# Shaping a minibinder against a DM13 domain protein

The target is a DM13 domain-containing protein from Flavobacteriaceae, possibly just one domain of it. The site combines short helices, strands and loops, with both hydrophobic and polar side chains.

Target sequence: MKTKLLYLAAFFAAFFQLTHAQCVENVSGFNNNTSVPMYNISGDVNVTVNTDNTVTLDLGDNFMTADGPDVRAYFVKSNGASDTTIKNTLITNLDTIEFGIVGDNTTSINGAKSFTISIPSGDTIEDYDKVFFYCFSFDQFWDLGTFTSFDSTNCASLSINENELLNNVSFYPNPTNNQIEISNPKQLNLDINLYNILGKKVLETNAISLRNQTINLSSLNSGVYLVEIKAEGKRITKKLVKQ

Starting 71-residue minibinder: MTIEEVIEAMKKYIVENDKSYADVTVEVDGKKYWIPMTKKGNEVAFIVKEYDPDSPSRTGFKQIEVGKLKV

Modelled complex:
Amino acid sequence: MKTKLLYLAAFFAAFFQLTHAQCVENVSGFNNNTSVPMYNISGDVNVTVNTDNTVTLDLGDNFMTADGPDVRAYFVKSNGASDTTIKNTLITNLDTIEFGIVGDNTTSINGAKSFTISIPSGDTIEDYDKVFFYCFSFDQFWDLGTFTSFDSTNCASLSINENELLNNVSFYPNPTNNQIEISNPKQLNLDINLYNILGKKVLETNAISLRNQTINLSSLNSGVYLVEIKAEGKRITKKLVKQ
Amino acid sequence: MTIEEVIEAMKKYIVENDKSYADVTVEVDGKKYWIPMTKKGNEVAFIVKEYDPDSPSRTGFKQIEVGKLKV
């Protein structure tokens, strides 16, 4: 009975892990305030990418720094800038999303807190790599931490979003008689290849960047073809029927 | 009253009222200063910021001095 209960608890714990594809990274490398060392933070800081295009900042029970009237946390893209450059840049001149107020005149700065933000449409979560603590009212740097950027190698839920580049590219009619229209609303620079069922390339076009463009198929026999559409290292493949 | 006298008065205020931080804006010899001050443990850290309309700072105050005092 005790052994069966232990297996049920282990199975239940594993089942909960499968209900949310969350990705977590520790934020480290704090202690960057040399002019006001009292402002440097200590304790656990973690960033979680959720499956709903949100990001959560978690401050642990051991989170500690000096109080200020308006200390906030920010999600930051370094864009290749050094930590020295970032810490000396006004928050309004950085590429950021605010998590929220960590401490103010009414909220103790120390201890556990959690902040969840939505990533704006068209923004790239993979470009974020810093958490920046900053007193907005003082225009004063508190501390800066770094985490490993999320991508498909450390966050499987992001692999679903990697096809967003090409999701609006389509062609019609299908089936077709002699031609197809490529719909390319993002005006991407497309390479398009057609393969027969034996895998032989039978047609290619390059540098299609117009919103709409026609491909003539009159030279192809009736049959089934695979249409490969590529841009910027991404690709999709769709079936085409020529009549 | 000098900036040093303001800093010492602010330290006394923070310690006597058990504050973790406070700030003051003062004018000394025609110049505006803003002095945030934070107490942590047995130390008080302070920043002296001077108003400069040409400063890149969002508030117009730039840091000119950082120091600390024992409690």

All structures and binding effects here are computed, and experiments might disagree.

The binder's strands face target Val36, Met38, Tyr39, Phe138 and Gln140, while its loops reach Asp67 and Asp139. Every change is made in the binder, and each mutant is compared with the reference, the best design so far.

## 1. What does G60K do?

It is predicted to bind better and becomes the reference. Neither glycine nor lysine at this loop position keeps steady contact, so the effect is presumably indirect. Binder Tyr21 gains target Phe138 but loses Asp67, Gly68 and its hydrogen bond to Asn105. Binder Thr38 now bonds to the target's Asp67 backbone, and binder Pro56 meets target Leu90.

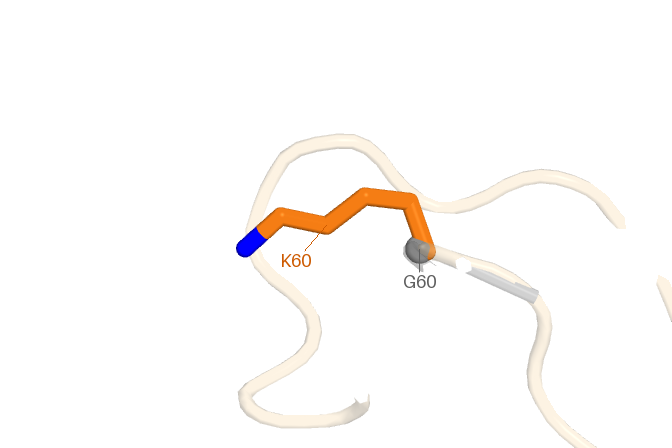
G60K, with the old side chain gray and the new one orange; target residues, blue in other close-ups, are too distant to appear. Each close-up shows one of several predicted models, with close polar atoms joined by dashes; the text counts only contacts that most of the models share.

## 2. How does E43A+S57T+R58Y fare?

Predicted binding is far worse, with no reliable pose. In the reference, binder Glu43 only grazes target Met38, but loop residues Ser57 and Arg58 both hydrogen-bond to target Asp139. Arg58 also forms a salt bridge there and bonds to the Phe136 backbone. Tyrosine lacks its charge and reach, a possible cause, though the changes cannot be separated.

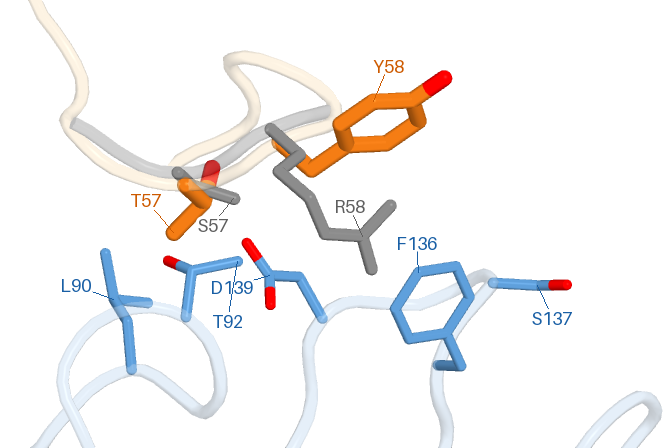
R58Y and S57T, laid onto the earlier pose, near target Thr92, Phe136 and Asp139.

## 3. What about K40Y+V44F+K49V?

This mutant is expected to bind far worse, and its placement is uncertain. On the binder's strands, Lys40 had rested against target Met38, Met64, Thr65 and Ala66, while Val44 hardly met Met38. Lys49 had donated hydrogen bonds to target Gln140 and the Phe138 backbone. A valine side chain cannot, which may contribute.

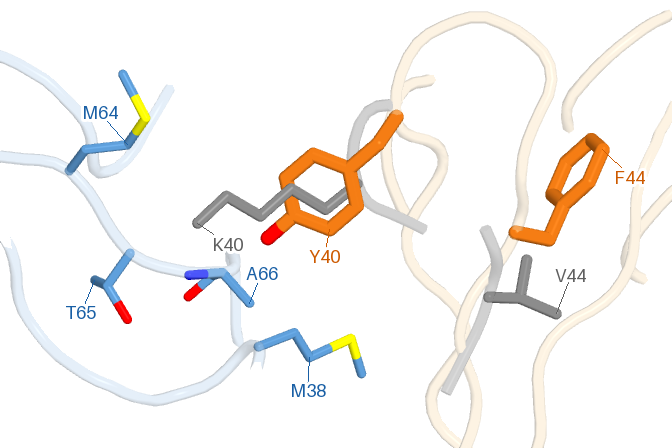
K40Y and V44F with target Met38, Met64, Thr65 and Ala66.

## 4. Where does Y21H+A45I lead?

It leads to far worse predicted binding and no dependable complex. Binder Tyr21, on the first strand, had touched target Pro69, Asn105 and Phe138; Ala45, on the third, had met Met38. Histidine offers a smaller, more polar ring, and branched isoleucine needs more room than alanine. Either could be responsible.

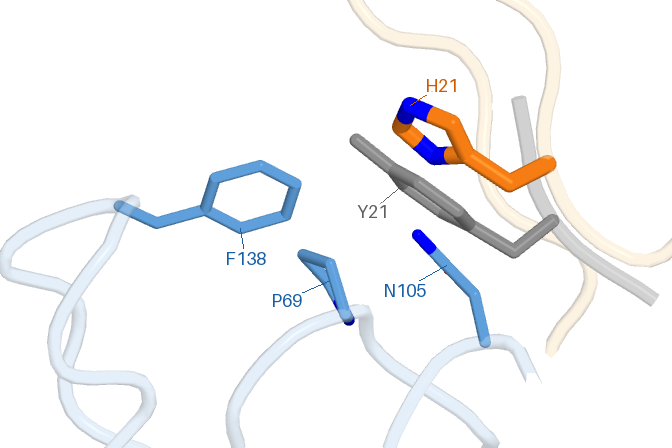
Y21H, laid onto the earlier pose, beside target Pro69, Asn105 and Phe138.

## 5. What follows from K40I+K49L+S57A?

The mutant docks differently and is predicted to bind far worse. Binder Ile40 has no steady contact, and Ala57 only brushes target Asp139, without serine's hydrogen bond. Leu49 lies against target Val36 and Tyr39 instead of bonding to Phe138 and Gln140. Removing polar groups that steer the binder may explain the shift.

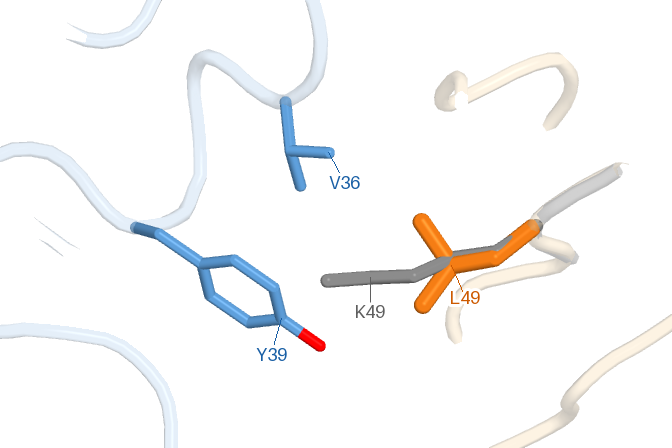
K49L near target Val36 and Tyr39, with the old binder laid onto the new pose.

## 6. And K40S+K49Y?

Modelled binding is far worse, and no pose is convincing. Serine is probably too short to span target Met38 and Met64 to Ala66 as binder Lys40 does. Tyrosine at binder position 49 can donate a hydrogen bond, but its rigid ring may not reach lysine's partners.

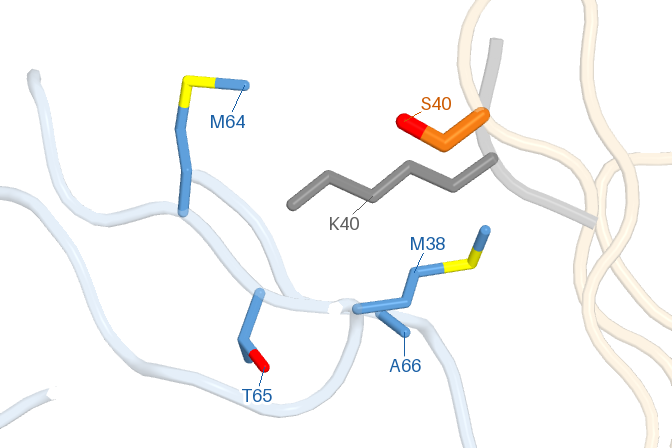
K40S with target Met38, Met64, Thr65 and Ala66.

## 7. What happens with A45V+I47F?

The prediction is far worse binding, without a trustworthy pose. Both changes add bulk to the binder's third strand, where Ala45 had met target Met38 and Ile47 had nestled against Val36, Tyr39 and Gln140. This patch may be too tight for one or both.

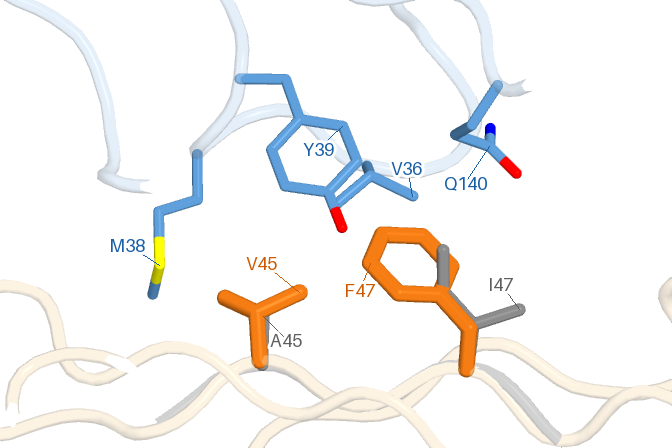
I47F and A45V, laid onto the earlier pose, with target Val36, Met38, Tyr39 and Gln140.

## 8. How does S20G+D23W+I47M compare?

It is predicted to bind far worse. Binder Gly20 loses serine's hydrogen bond to target Asp67, and Trp23 finds no steady partner where aspartate had skimmed Phe138. Flexible Met47 keeps target Tyr39 and Gln140 but misses Val36, suggesting that isoleucine's shape fits more closely. Packing against target Met64, Ala66 and Thr92 also thins, and no single change can be blamed.

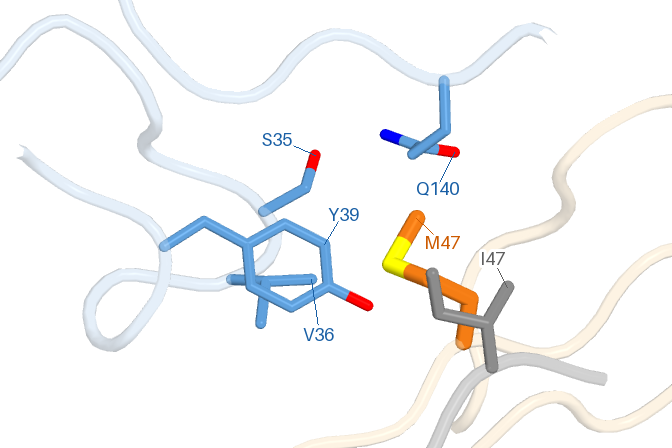
I47M among target Ser35, Val36, Tyr39 and Gln140.

## 9. What comes of W34H+K40M+Q63M?

Computed binding is far worse, and the arrangement is unresolved. Binder Trp34, on the second strand, had packed against target Phe138, and histidine offers less hydrophobic surface. Met63, on the fourth, cannot supply glutamine's hydrogen bond to target Ser35. Met40 keeps roughly lysine's length, but its own effect is hidden.

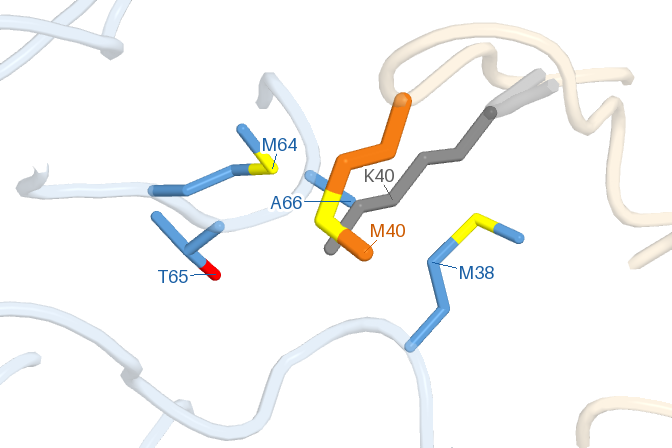
K40M near target Met38, Met64, Thr65 and Ala66.

## 10. What does K40M+K49R bring?

Predicted binding is better, so both changes enter the reference. Binder Met40 covers the same target residues as lysine, perhaps with less cost from burying a charge. Arg49 preserves the hydrogen bonds to target Gln140 and the Phe138 backbone, while binder Arg58 leaves target Thr92. The contacts reveal no clear source of the gain.

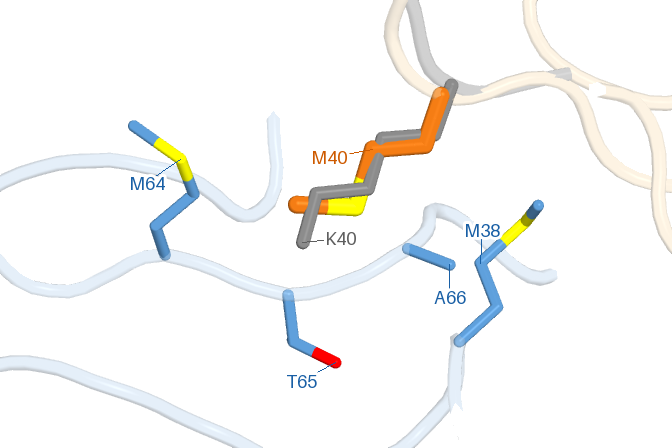
K40M against target Met38, Met64, Thr65 and Ala66.

## 11. What is the effect of M40Y?

This single change is predicted to make binding far worse. Yet binder Tyr40 touches target Met38, Met64, Thr65 and Ala66, just as methionine does. The contacts do not explain the drop, and the reference keeps Met40.

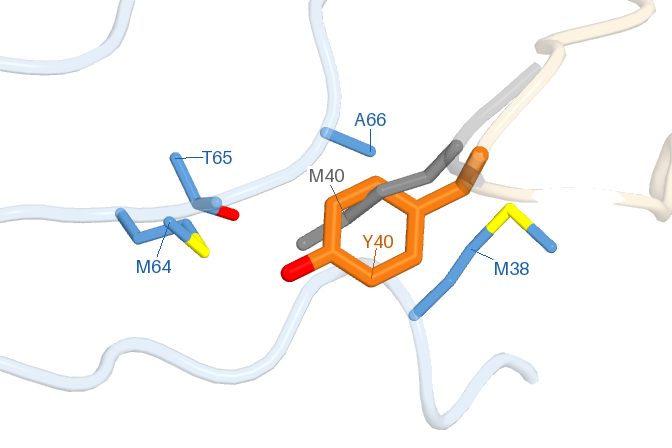
M40Y with target Met38, Met64, Thr65 and Ala66.

## 12. How about Y21M+M40R+I47V?

The model gives far worse binding and no settled pose. Binder position 21 loses the ring that had met target Gly68, Pro69, Asn105 and Phe138. Arg40 brings a bulky charged group toward the target's methionines, and Val47 has one carbon fewer to offer Val36 and Tyr39. Any of these might matter.

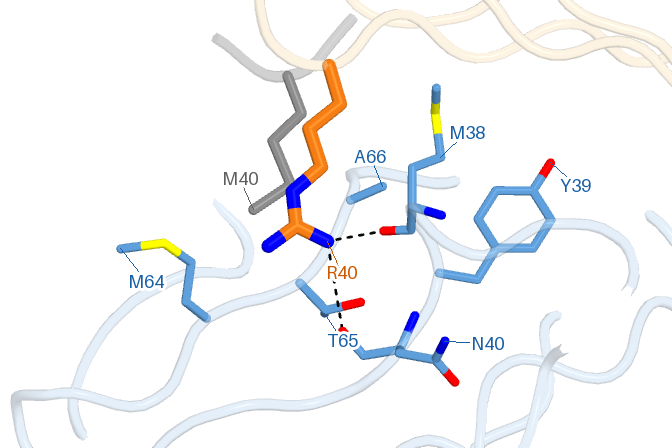
M40R near target Met38, Tyr39, Met64, Thr65 and Ala66.

## 13. Where does M40Y+R49K+K68I stand?

It is expected to bind better and becomes the reference. Binder Tyr40 contacts target Met38, Thr65 and Ala66, but not Met64. The restored Lys49 keeps arginine's hydrogen bonds and adds the target's Asp139 backbone. Ile68, on the fourth strand, grazes target Pro37, where lysine had no steady contact.

Binder Trp34 gains target Ser137, and Gln63 bonds to target Gln140, while binder Ser20 leaves Asp67 and Arg58 loses its salt bridge. Since M40Y alone fares poorly, tyrosine's effect appears to depend on R49K, K68I or both.

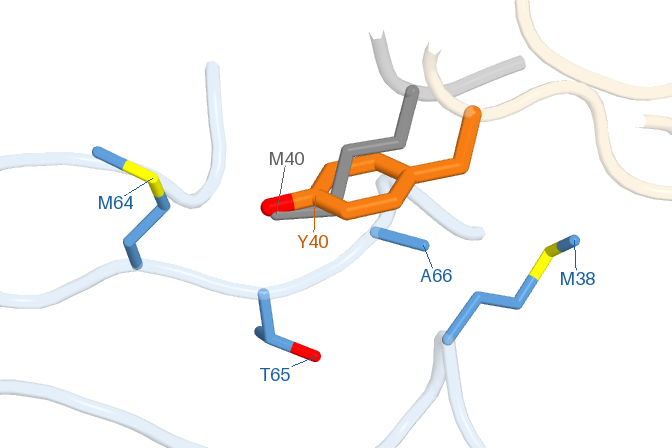
M40Y beside target Met38, Met64, Thr65 and Ala66.

## 14. What does W34M+A45L+I68M produce?

It produces far worse predicted binding. Binder Met34 keeps target Phe138 but loses tryptophan's reach to Ser137 and Asp139. Leu45 spreads from target Met38 to Val36 and Tyr39, and Met68 moves from Pro37 to Met38. Meanwhile binder Thr38 stops packing against target Met38 and Tyr39, so the newcomers may be displacing useful contacts.

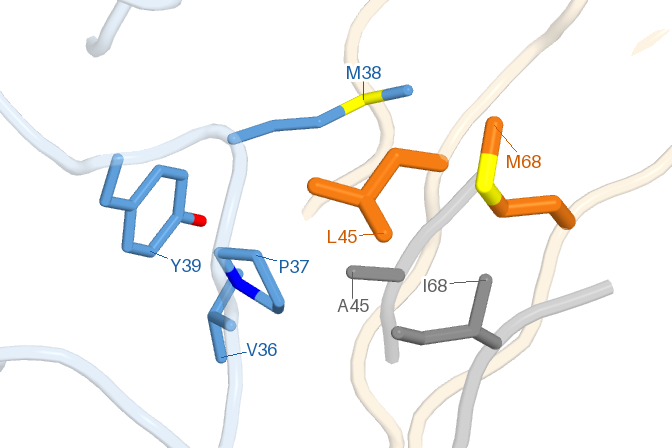
A45L and I68M with target Val36, Pro37, Met38 and Tyr39.

## 15. What results from Y21I+A45Y?

This mutant is predicted to bind far worse. Binder Ile21 still touches target Asp67 through Pro69, but loses Phe138 and tyrosine's hydrogen bond to the Asn105 backbone. Tyr45, despite its size, meets only target Met38. Binder Thr38 parts from target Tyr39, and Pro56 from Leu90. New hydrogen bonds from binder Thr38 and Arg58 apparently do not compensate.

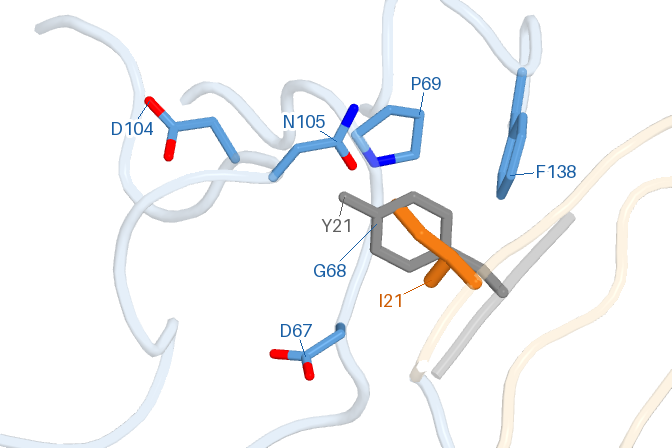
Y21I near target Asp67, Gly68, Pro69, Asn105 and Phe138.

## What does this target want?

The best design is mutant 13, carrying G60K+K40Y+K68I relative to the start. It is predicted to bind far better than the start, with a confidently modelled interface.

Final sequence: MTIEEVIEAMKKYIVENDKSYADVTVEVDGKKYWIPMTKYGNEVAFIVKEYDPDSPSRTKFKQIEVGILKV

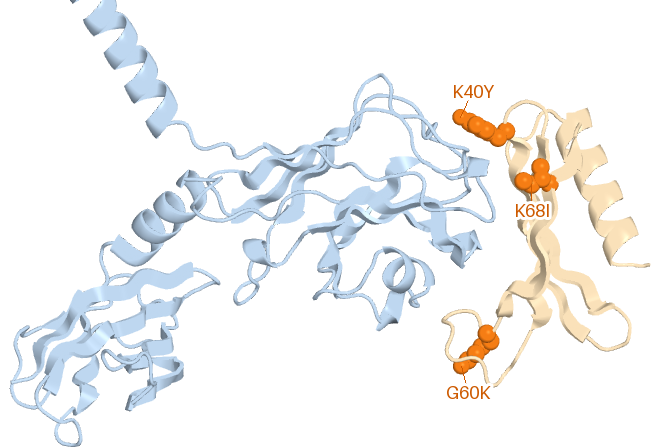
The final complex, target pale blue and binder pale orange, with side chains that differ from the start as orange spheres.

The predictions favor aromatic Tyr21 and Trp34, with Pro36, around target Phe138. Against target Val36, Met38 and Tyr39, they favor compact binder residues: Thr38, small Ala45 and branched Ile47. Position 49 appears to need a long, positively charged donor for target Gln140 and the Phe138 backbone, while binder Arg58 holds target Phe136. Position 40 accepts methionine alongside Arg49, or tyrosine alongside Lys49 and Ile68. Lys60 helps without steady contact.

The models discourage bulk at binder position 45, replacing Ile47, shrinking the aromatics at 21 and 34, and uncharged residues at 49. Each of these was tried only with other changes, so the warnings remain inferences.